The target is enamine/imine deaminase, and the binder is a 94-residue minibinder.

Target: MTVKRLHVEKRFSEIAISGNLVHLAGQLATDLDLDIKGQTQQTLDLIDRFLADAGTDKSHIMSVMIFLKDIENDYAGMNEVWDAWCSDIEALPRTCVEAKMYRPDVLVEMTVVAVLP
Starting binder: GLRRLYNRVYNYLRRAFGIDDDELYRRVARILSRYARRSVELGEIDLQHVRRVLYKILNKAPTFEQAERVASMLEEYVERERRRRREGGGEEEE

Predicted structure:
């Protein structure tokens, strides 16, 4: 079984596909000046875009790992945006934990595993 | 300075991408110039981030050369600002 990669860069690929399994690299906001709600929205927008590029969508997500810089203060704001994003699908398996981010202005990062329809 | 970086990025994008929406180029230039300013402390520009900004806002995947060119402009700014801080004791240019 081979692995197809999309949006291949020097250090990473955004998408890997093998069989019906789709993996996204960790996604984070494009505008790091935004607060947790803004960064969460942009993160989810990128997830939607890359899932579409892979030929799938959020209704086919198998799991999400959510990393927060400051879970105590940002869990509620992140969930407000997350809940709206999920409002038209069945609830997804997810894990949400605190982590030291690769740079201090990243408030949220998400990794996604999905399947093709 | 920061305005010069903004103008360099903006002008390059206008030439490199054939999108008929000038506000998108301004938005990318603003986001990336602020990103570069915030990156002075770190001393490094993340090519992955540059590509994601270009892709998300312009709705068009940049070529490797396009992303590298933009990242190079940001890196030059970061290096110049770090040198100024070492040599000038933190003088700021507006």
């Amino acid at each position: 079984m081979t692995v197809k990669r999309l949006h291949v860069e020097k250090r990473f690929s955004e998408i890997a596909i093998s069989g019906n399994l789709v993996h996204l690299a960790g996604q984070l906001a494009t505008d790091l000046d935004l607060d947790i709600k803004g960064q969460t929205q942009q993160t989810l927008d990128l997830i939607d875009r890359f899932l579409a590029d892979a030929g799938t969508d959020k209704s086919h997500i198998m799991s999400v790992m959510i990393f927060l810089k400051d879970i105590e203060n940002d869990y509620a704001g992140m969930n407000e945006v997350w809940d709206a994003w999920c409002s038209d699908i069945e609830a997804l398996p997810r894990t949400c934990v605190e982590a030291k981010m690769y740079r201090p202005d990243v408030l949220v990062e998400m990794t996604v595993v999905a399947v093709l329809p | 300075g920061l305005r010069r970086l903004y103008n360099r990025v903006y002008n390059y994008l206008r030439r490199a991408f054939g999108i008929d929406d000038d506000e998108l180029y301004r938005r990318v230039a603003r986001i990336l110039s602020r990103y570069a300013r915030r990156s002075v402390e770190l001393g490094e520009i993340d090519l992955q981030h540059v590509r994601r900004v270009l892709y998300k806002i312009l709705n068009k995947a940049p070529t490797f050369e396009q992303a590298e060119r933009v990242a190079s402009m940001l890196e030059e700014y970061v290096e110049r600002e770090r040198r100024r801080r070492r040599e000038g004791g933190g003088e700021e240019e507006e």

Nothing here was measured in a lab: the structures are computed, and each effect was called from a prediction model's own score for the interface.

The first edit was E87->R, near the end of the binder's fourth helix. It ranked level with the starting design in silico, so the starting design stayed as the reference. E87 had no steady contact with the target, and neither did R87. Swapping a negative charge for a positive one is a drastic change chemically, but this position probably sits too far from the target for its charge to count for much.

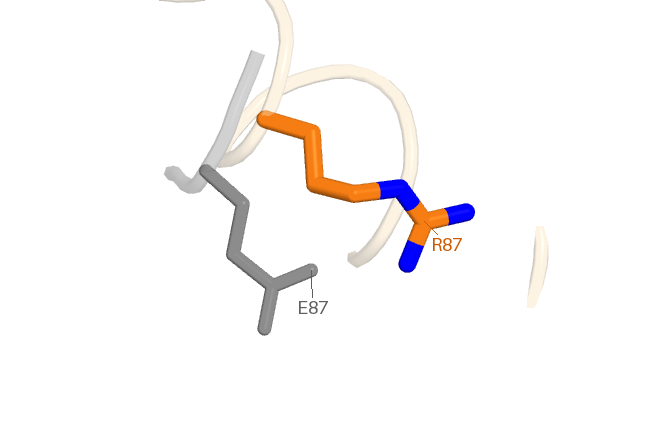
E87->R on the binder, with the old side chain in gray and the new one in orange; the target, whose residues are blue in these close-ups, has none near enough to draw. Here and below, any dashes link polar atoms that lie close in one sampled model; the text counts only contacts that most of the models share.

The second step moved to the third helix with H49->E, which ranked far worse than the reference and was dropped. In the reference, H49 hydrogen-bonded to the backbone of the target's T30 and rested against T30 and L32. With E49 the model did not settle on a trustworthy complex, so its new contacts can't be read. A likely reason for the drop is charge: this stretch of the target also carries D31 and D33, and a glutamate adds another negative charge beside them.

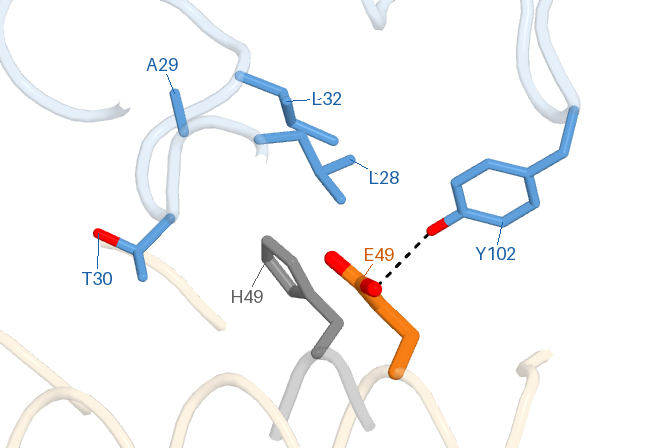
H49->E, with the target's L28, A29, T30, L32 and Y102.

Next came Y55->H, also on the third helix. It underperformed the reference in silico, and Y55 was kept. That tyrosine lay against the target's H7, R49 and F50 and hydrogen-bonded to D53, so it joined greasy contact with a polar one. The complex with H55 was again modelled without confidence. Histidine's ring is smaller and more polar than tyrosine's, which probably suits a spot beside F50 less well.

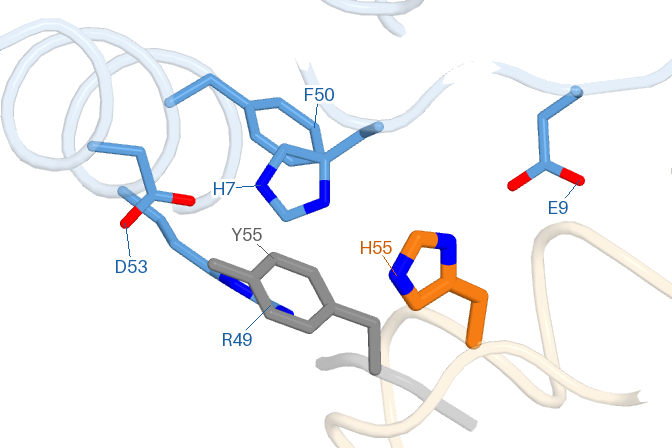
Y55->H, with the target's H7, E9, R49, F50 and D53.

The fourth step changed two residues of the second helix together, Y35->Q/R38->Q. The pair was inferior by the score, and the reference stood. Y35 had lain against the target's L32 and R103, with a hydrogen bond to R103. R38 had formed salt bridges with D33 and D105, although it also sat near the like charge of R103. Glutamine has neither an aromatic ring nor a charge, so the double edit probably gave up both kinds of contact. With no confident complex to inspect, and both residues changed at once, the loss can't be assigned to either one.

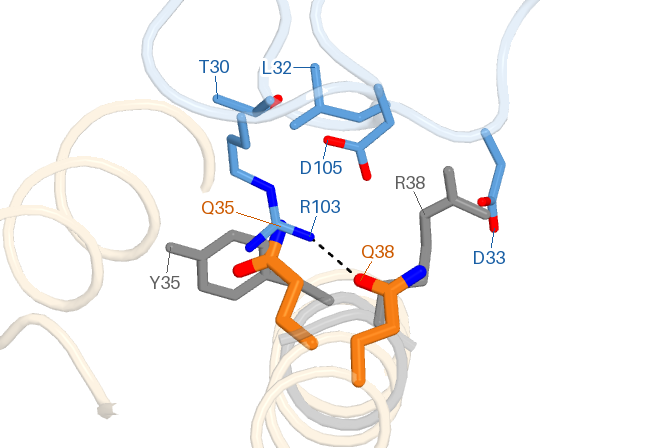
Y35->Q/R38->Q, with the target's T30, L32, D33, R103 and D105.

K56->Y, on the third helix, outperformed the reference in silico and became the new reference. K56 had reached the target's T30, D45 and L46 and paired its charge with D45. Y56 kept those three neighbors, added Q42, and replaced the salt bridge with a hydrogen bond to D45; its backbone also hydrogen-bonded to R49. Elsewhere, the binder's L42 lost its contact with R103, and D46 lost a hydrogen bond to Y102. The gain plausibly comes from the broad aromatic ring, which can cover L46 while the hydroxyl still serves D45.

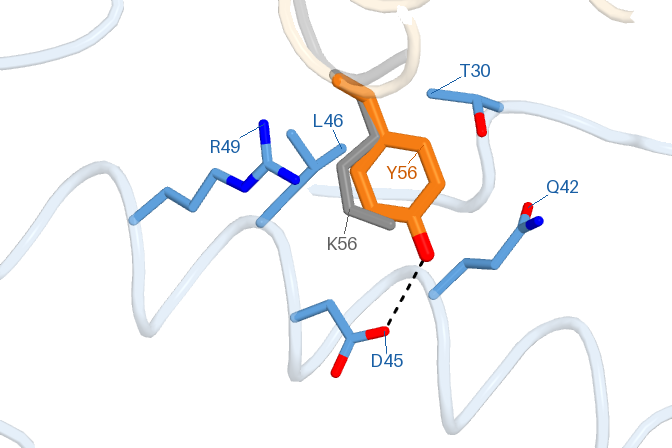
K56->Y, with the target's T30, Q42, D45, L46 and R49.

With Y56 in place, the next edit was N59->V, in the loop after the third helix. It ranked far worse than the reference and went no further. N59 made one notable contact, a hydrogen bond to the target's R49. Valine's side chain can't form hydrogen bonds, so it probably leaves that arginine without its partner. The model gave no dependable complex for V59, so any wider disturbance is hidden from view.

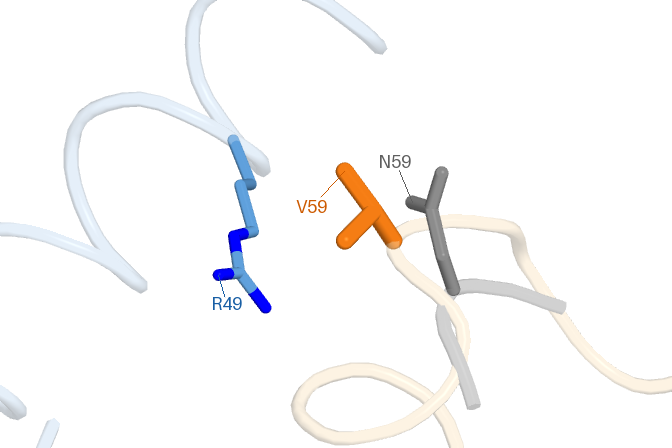
N59->V, with the target's R49.

R51->L, back on the third helix, was also far inferior by the score, and R51 stayed. The arginine had lain along the target's E9 and formed a salt bridge with it. L51 came without a reliable modelled pose. Leucine brings no charge for E9, and as a fairly small side chain it probably doesn't offer enough surface to make up for that.

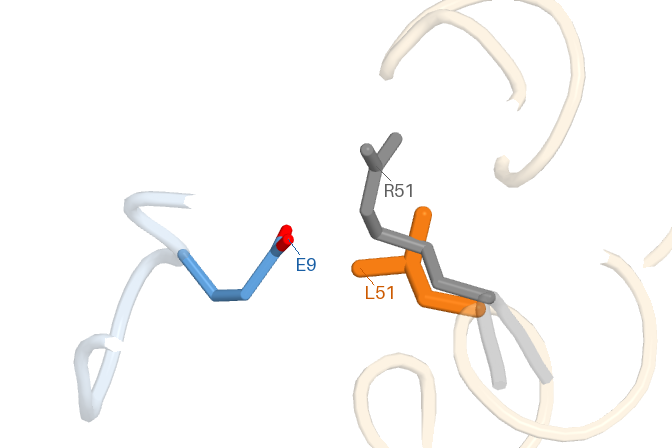
R51->L, with the target's E9.

One position along, R52->H ranked lower than the reference and was not carried forward. R52 did several jobs at once: it touched the target's F12 and Q27, formed a salt bridge with E14, and hydrogen-bonded to the backbone of G26. H52 kept only a hydrogen bond to E14, along with contact with E14 and F50. The binder's L42 regained its contact with R103, but that did not rescue the score. Histidine is shorter than arginine and often uncharged, so it probably can't span the same set of partners.

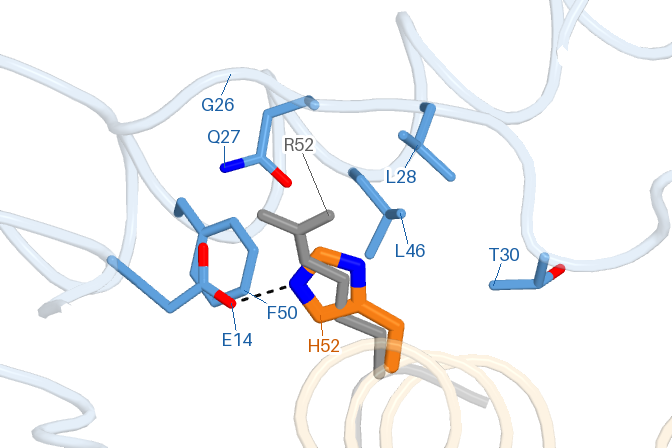
R52->H, with the target's E14, G26, Q27, L28, T30, L46 and F50.

The next step returned to the second helix with R38->Y, this time alone. It was inferior by the score, so R38 remained. In this reference the arginine's listed contact was with the target's D105. Y38 came near D33, R103 and D105 but made only slight contact with any of them. Tyrosine has no positive charge to offer two aspartates, which is a plausible reason for the drop.

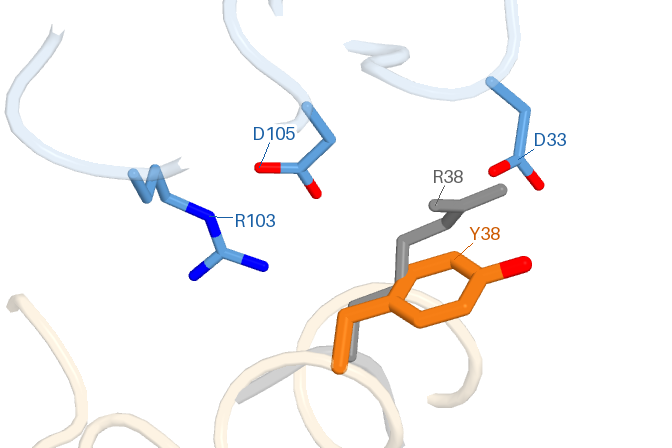
R38->Y, with the target's D33, R103 and D105.

F17->Y, in a loop of the binder, made no real difference in silico, and the reference was unchanged. Neither F17 nor Y17 had a steady contact with the target. The binder's L42 again came to rest against R103, but the ranking did not move with it. An added hydroxyl probably matters little where there is no target residue to meet it.

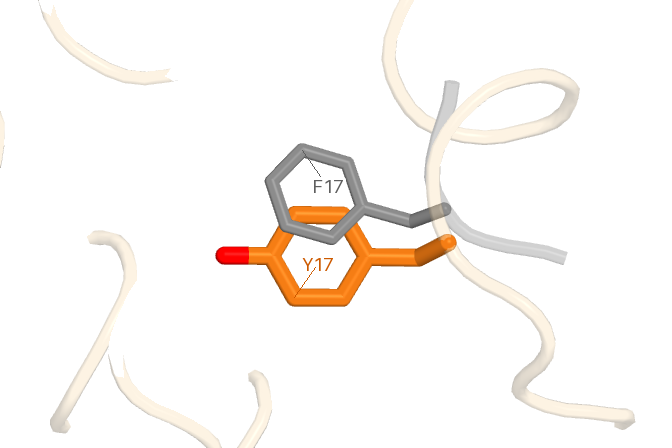
F17->Y, a loop position with no target residue near enough to draw.

R34->N, on the second helix, also ranked level with the reference, which stayed as it was. R34 had formed a salt bridge with the target's D33, and N34 replaced it with a hydrogen bond to the same residue. Keeping a polar link to D33 may be why the shorter, uncharged side chain cost nothing visible.

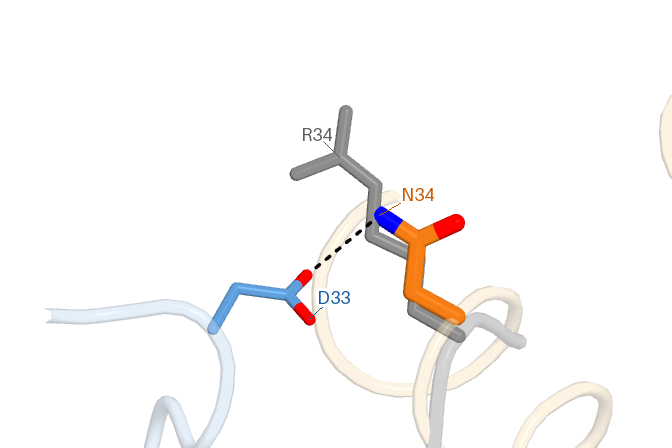
R34->N, with the target's D33.

Then came a pair, Y56->F/F64->I, which scored about the same as the reference and was not adopted. F56 still covered the target's T30, D45 and L46, but it lost the contact with Q42 and the hydrogen bonds to D45 and R49. Position 64, on the fourth helix, had no steady target contact with either residue. Elsewhere, Y35 gained a hydrogen bond to R103 and L42 touched R103, while Y55 lost a backbone hydrogen bond to R49. Phenylalanine keeps the aromatic ring, which may be why so little changed, though the paired edits can't be judged separately.

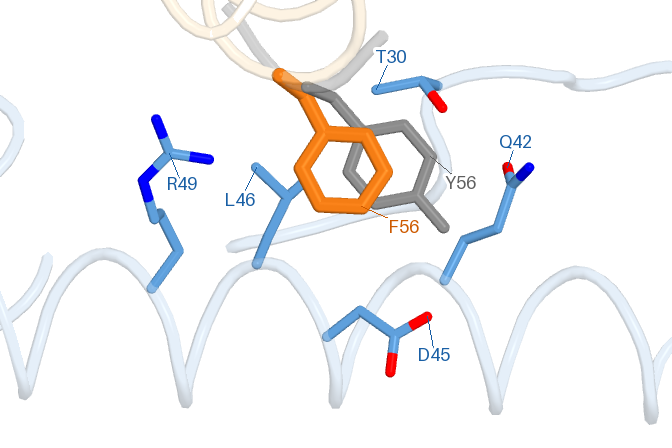
Y56->F, from the paired edit, with the target's T30, Q42, D45, L46 and R49.

Q48->R, on the third helix, ranked better than the reference and took its place. Q48 had touched the target's E9, F12 and E14 and hydrogen-bonded to E14. R48 kept the contact with F12, formed a salt bridge with E14, and hydrogen-bonded to the backbone of G26. The interface shifted around it: R52 gave up its own salt bridge with E14 and its contact with F12, and E44 lost a salt bridge with R11. Y35 and L42 regained contacts with R103, as D46 did with Y102. The simplest reading is that a positive charge at 48 suits E14 better than a neutral amide does.

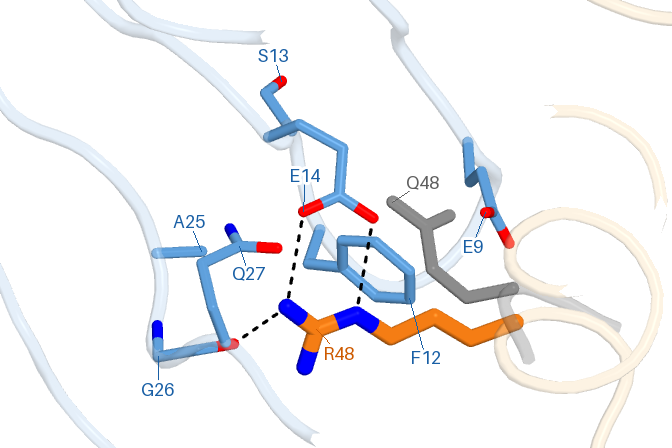
Q48->R, with the target's E9, F12, S13, E14, A25, G26 and Q27.

The following edit was A61->Y, in the loop leading to the fourth helix. It was superior by the score and became the reference. A61 had made only marginal contact with the target's H7, whereas Y61 lay firmly against H7 and hydrogen-bonded to E9. There was a price nearby, as Y55 lost its contacts with H7 and L46, and F64 lost one with E9. R34 meanwhile gained a salt bridge with D31. The likely benefit is size: a large aromatic side chain fills space that alanine left open.

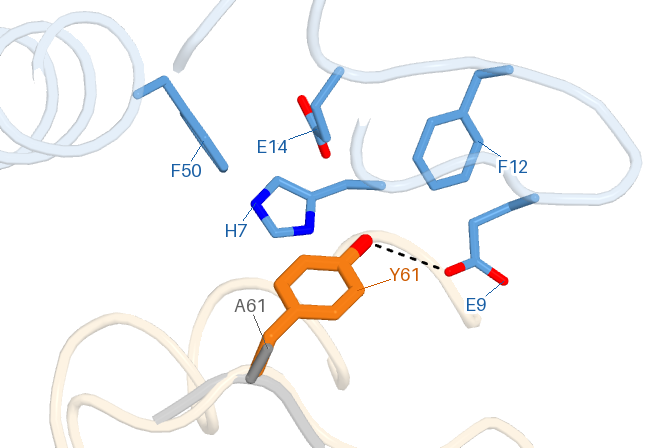
A61->Y, with the target's H7, E9, F12, E14 and F50.

The next step put alanine back while changing a second residue, as Y61->A/E92->D. The pair underperformed the reference in silico, and Y61 was kept. A61 fell back to a faint contact with the target's H7 and lost the hydrogen bond to E9. Y55 recovered H7 and L46, but R34 lost its salt bridges with D31 and D33. Position 92 had no steady target contact before or after. The result fits the loss of tyrosine's bulk, in line with the single edit before it, though E92->D was not tested alone.

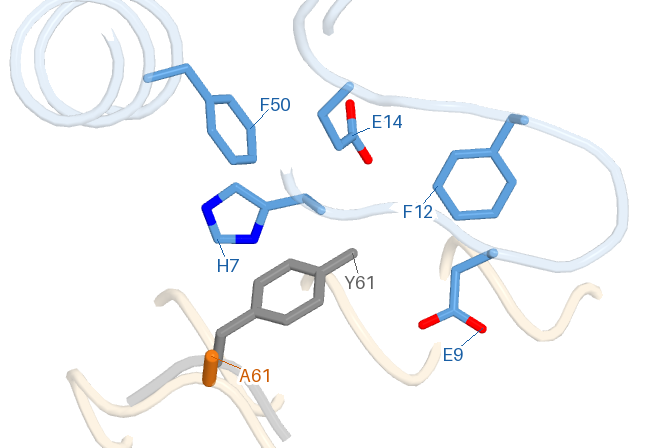
Y61->A, from the paired edit, with the target's H7, E9, F12, E14 and F50.

E94->D, at the last residue of the chain, ranked about even with the reference and was not taken up. Neither side chain had a steady contact with the target. R34 lost its salt bridge with D31 in the new model, without a visible effect on the ranking. Both residues carry the same negative charge, and with no target residue nearby, the small change in length probably has little to act on.

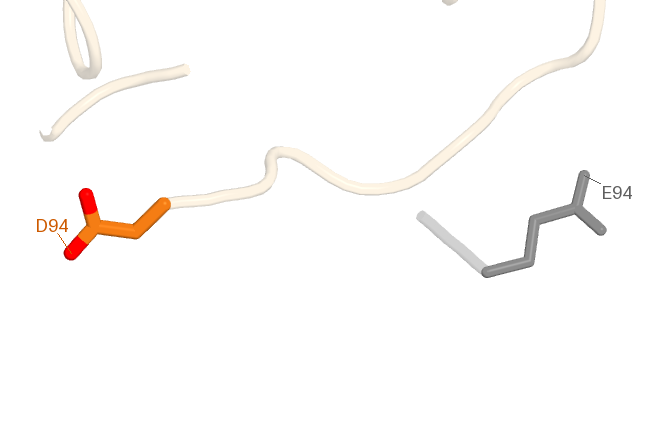
E94->D at the binder's end, with the old binder laid onto the new pose and no target residue near enough to draw.

Two tyrosines were then trimmed together, Y56->F/Y61->F. The double edit ranked worse than the reference, so both stayed. F56 kept the target's T30, D45 and L46 and its backbone hydrogen bond to R49, but it lost Q42 and the side chain's bond to D45. F61 still lay against H7 but no longer hydrogen-bonded to E9. R52 also lost contact with T30 and L46. Since both rings survived, the missing hydroxyls are a reasonable suspect, but the contacts don't show which one mattered more.

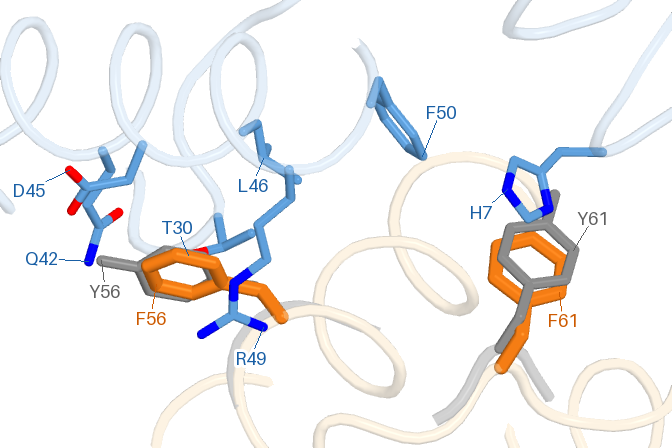
Y56->F/Y61->F, with the target's H7, T30, Q42, D45, L46, R49 and F50.

Another pair followed, I31->V/R51->F, joining the second and third helices. It outperformed the reference in silico and replaced it. V31 kept the same contact with the target's D31 that I31 had made. F51 gave up the salt bridge with E9 but still lay against E9 and added F12. Around them, D46 came to rest against Y102 and Y61 against F50, while Y61 lost its hydrogen bond to E9 and R34 lost its salt bridges with D31 and D33. An aromatic ring beside F12 is a plausible source of the gain, but the edits came together, so the credit can't be divided.

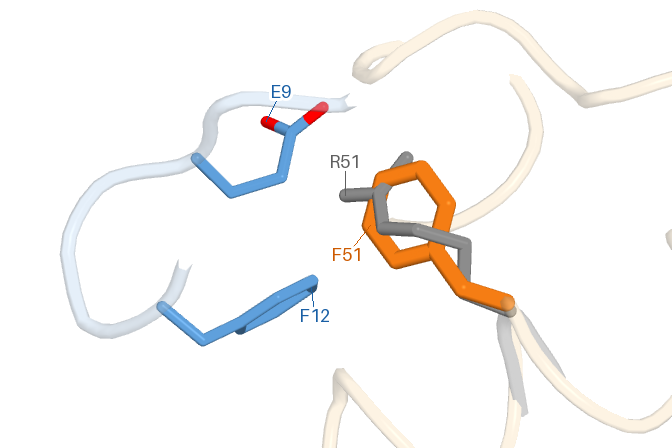
R51->F, from the paired edit, with the target's E9 and F12.

In the step after that, Y61->G ranked far worse than the reference and was rejected. Y61 had covered the target's H7 and F50, while G61 had no steady contact at all. Y55 moved back onto H7 and L46, but F51 lost its contact with F12. Glycine has no side chain to cover anything, and it also tends to loosen a loop, so the size of the drop is not surprising.

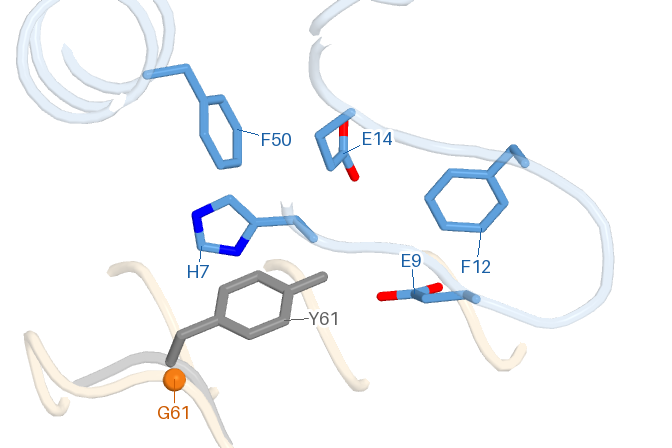
Y61->G, with the target's H7, E9, F12, E14 and F50.

That was the last step, and the best design overall was the one carrying I31->V/R51->F on top of K56->Y, Q48->R and A61->Y. It ranked far better than the starting design in silico, with a confidently modelled interface.

Final binder: GLRRLYNRVYNYLRRAFGIDDDELYRRVARVLSRYARRSVELGEIDLRHVFRVLYYILNKYPTFEQAERVASMLEEYVERERRRRREGGGEEEE

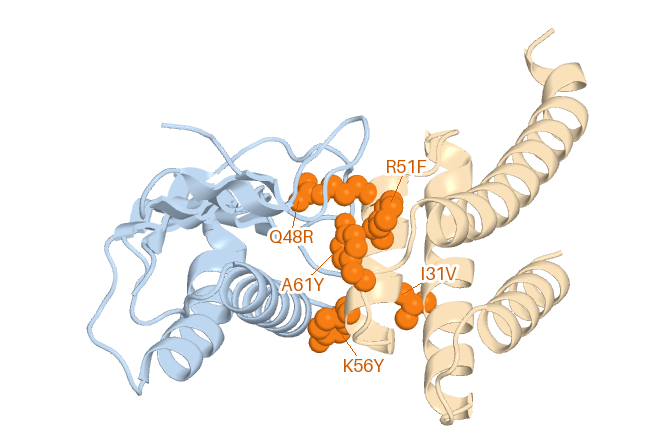
The whole final complex, with the target in pale blue, the binder in pale orange, and the side chains that differ from the start as orange spheres.

What the predictions favor for this target is a third helix that carries most of the interface, supported by the second helix and the loop after the third.

At 56, a large aromatic side chain is favored over lysine, covering the target's T30 and L46 beside D45. Whether its hydroxyl is needed stays open: Y56->F scored level alongside F64->I and worse alongside Y61->F. At 61, tyrosine was better than alanine and far better than glycine, so the predictions favor bulk over the target's H7 and F50. Phenylalanine there was only tried together with Y56->F.

At 48, arginine is favored for the target's E14. At 51, leucine did far worse than arginine, while phenylalanine came with a gain, though in a later design and together with I31->V. That leans toward an aromatic ring near F12, with some doubt. R52 is best kept over histidine; in the final model it lies against L28, T30 and L46.

H49, Y55 and N59 each lost ground when replaced, by E, H and V respectively. They meet T30 and L32, then R49, F50 and D53, then R49 again. On the second helix, a positive charge at 38 suits the target's D33 and D105, and Y35 is worth keeping for L32 and R103, although it was only tested together with R38. Position 34 looks more forgiving, as asparagine did as well as arginine.

What to avoid, by these predictions, is a negative charge at 49 beside the acidic loop, a small residue at 61, and a side chain at 59 that can't hydrogen-bond. Edits at 17, 87 and 94, away from the target, changed little, so effort is better spent on the residues that touch it.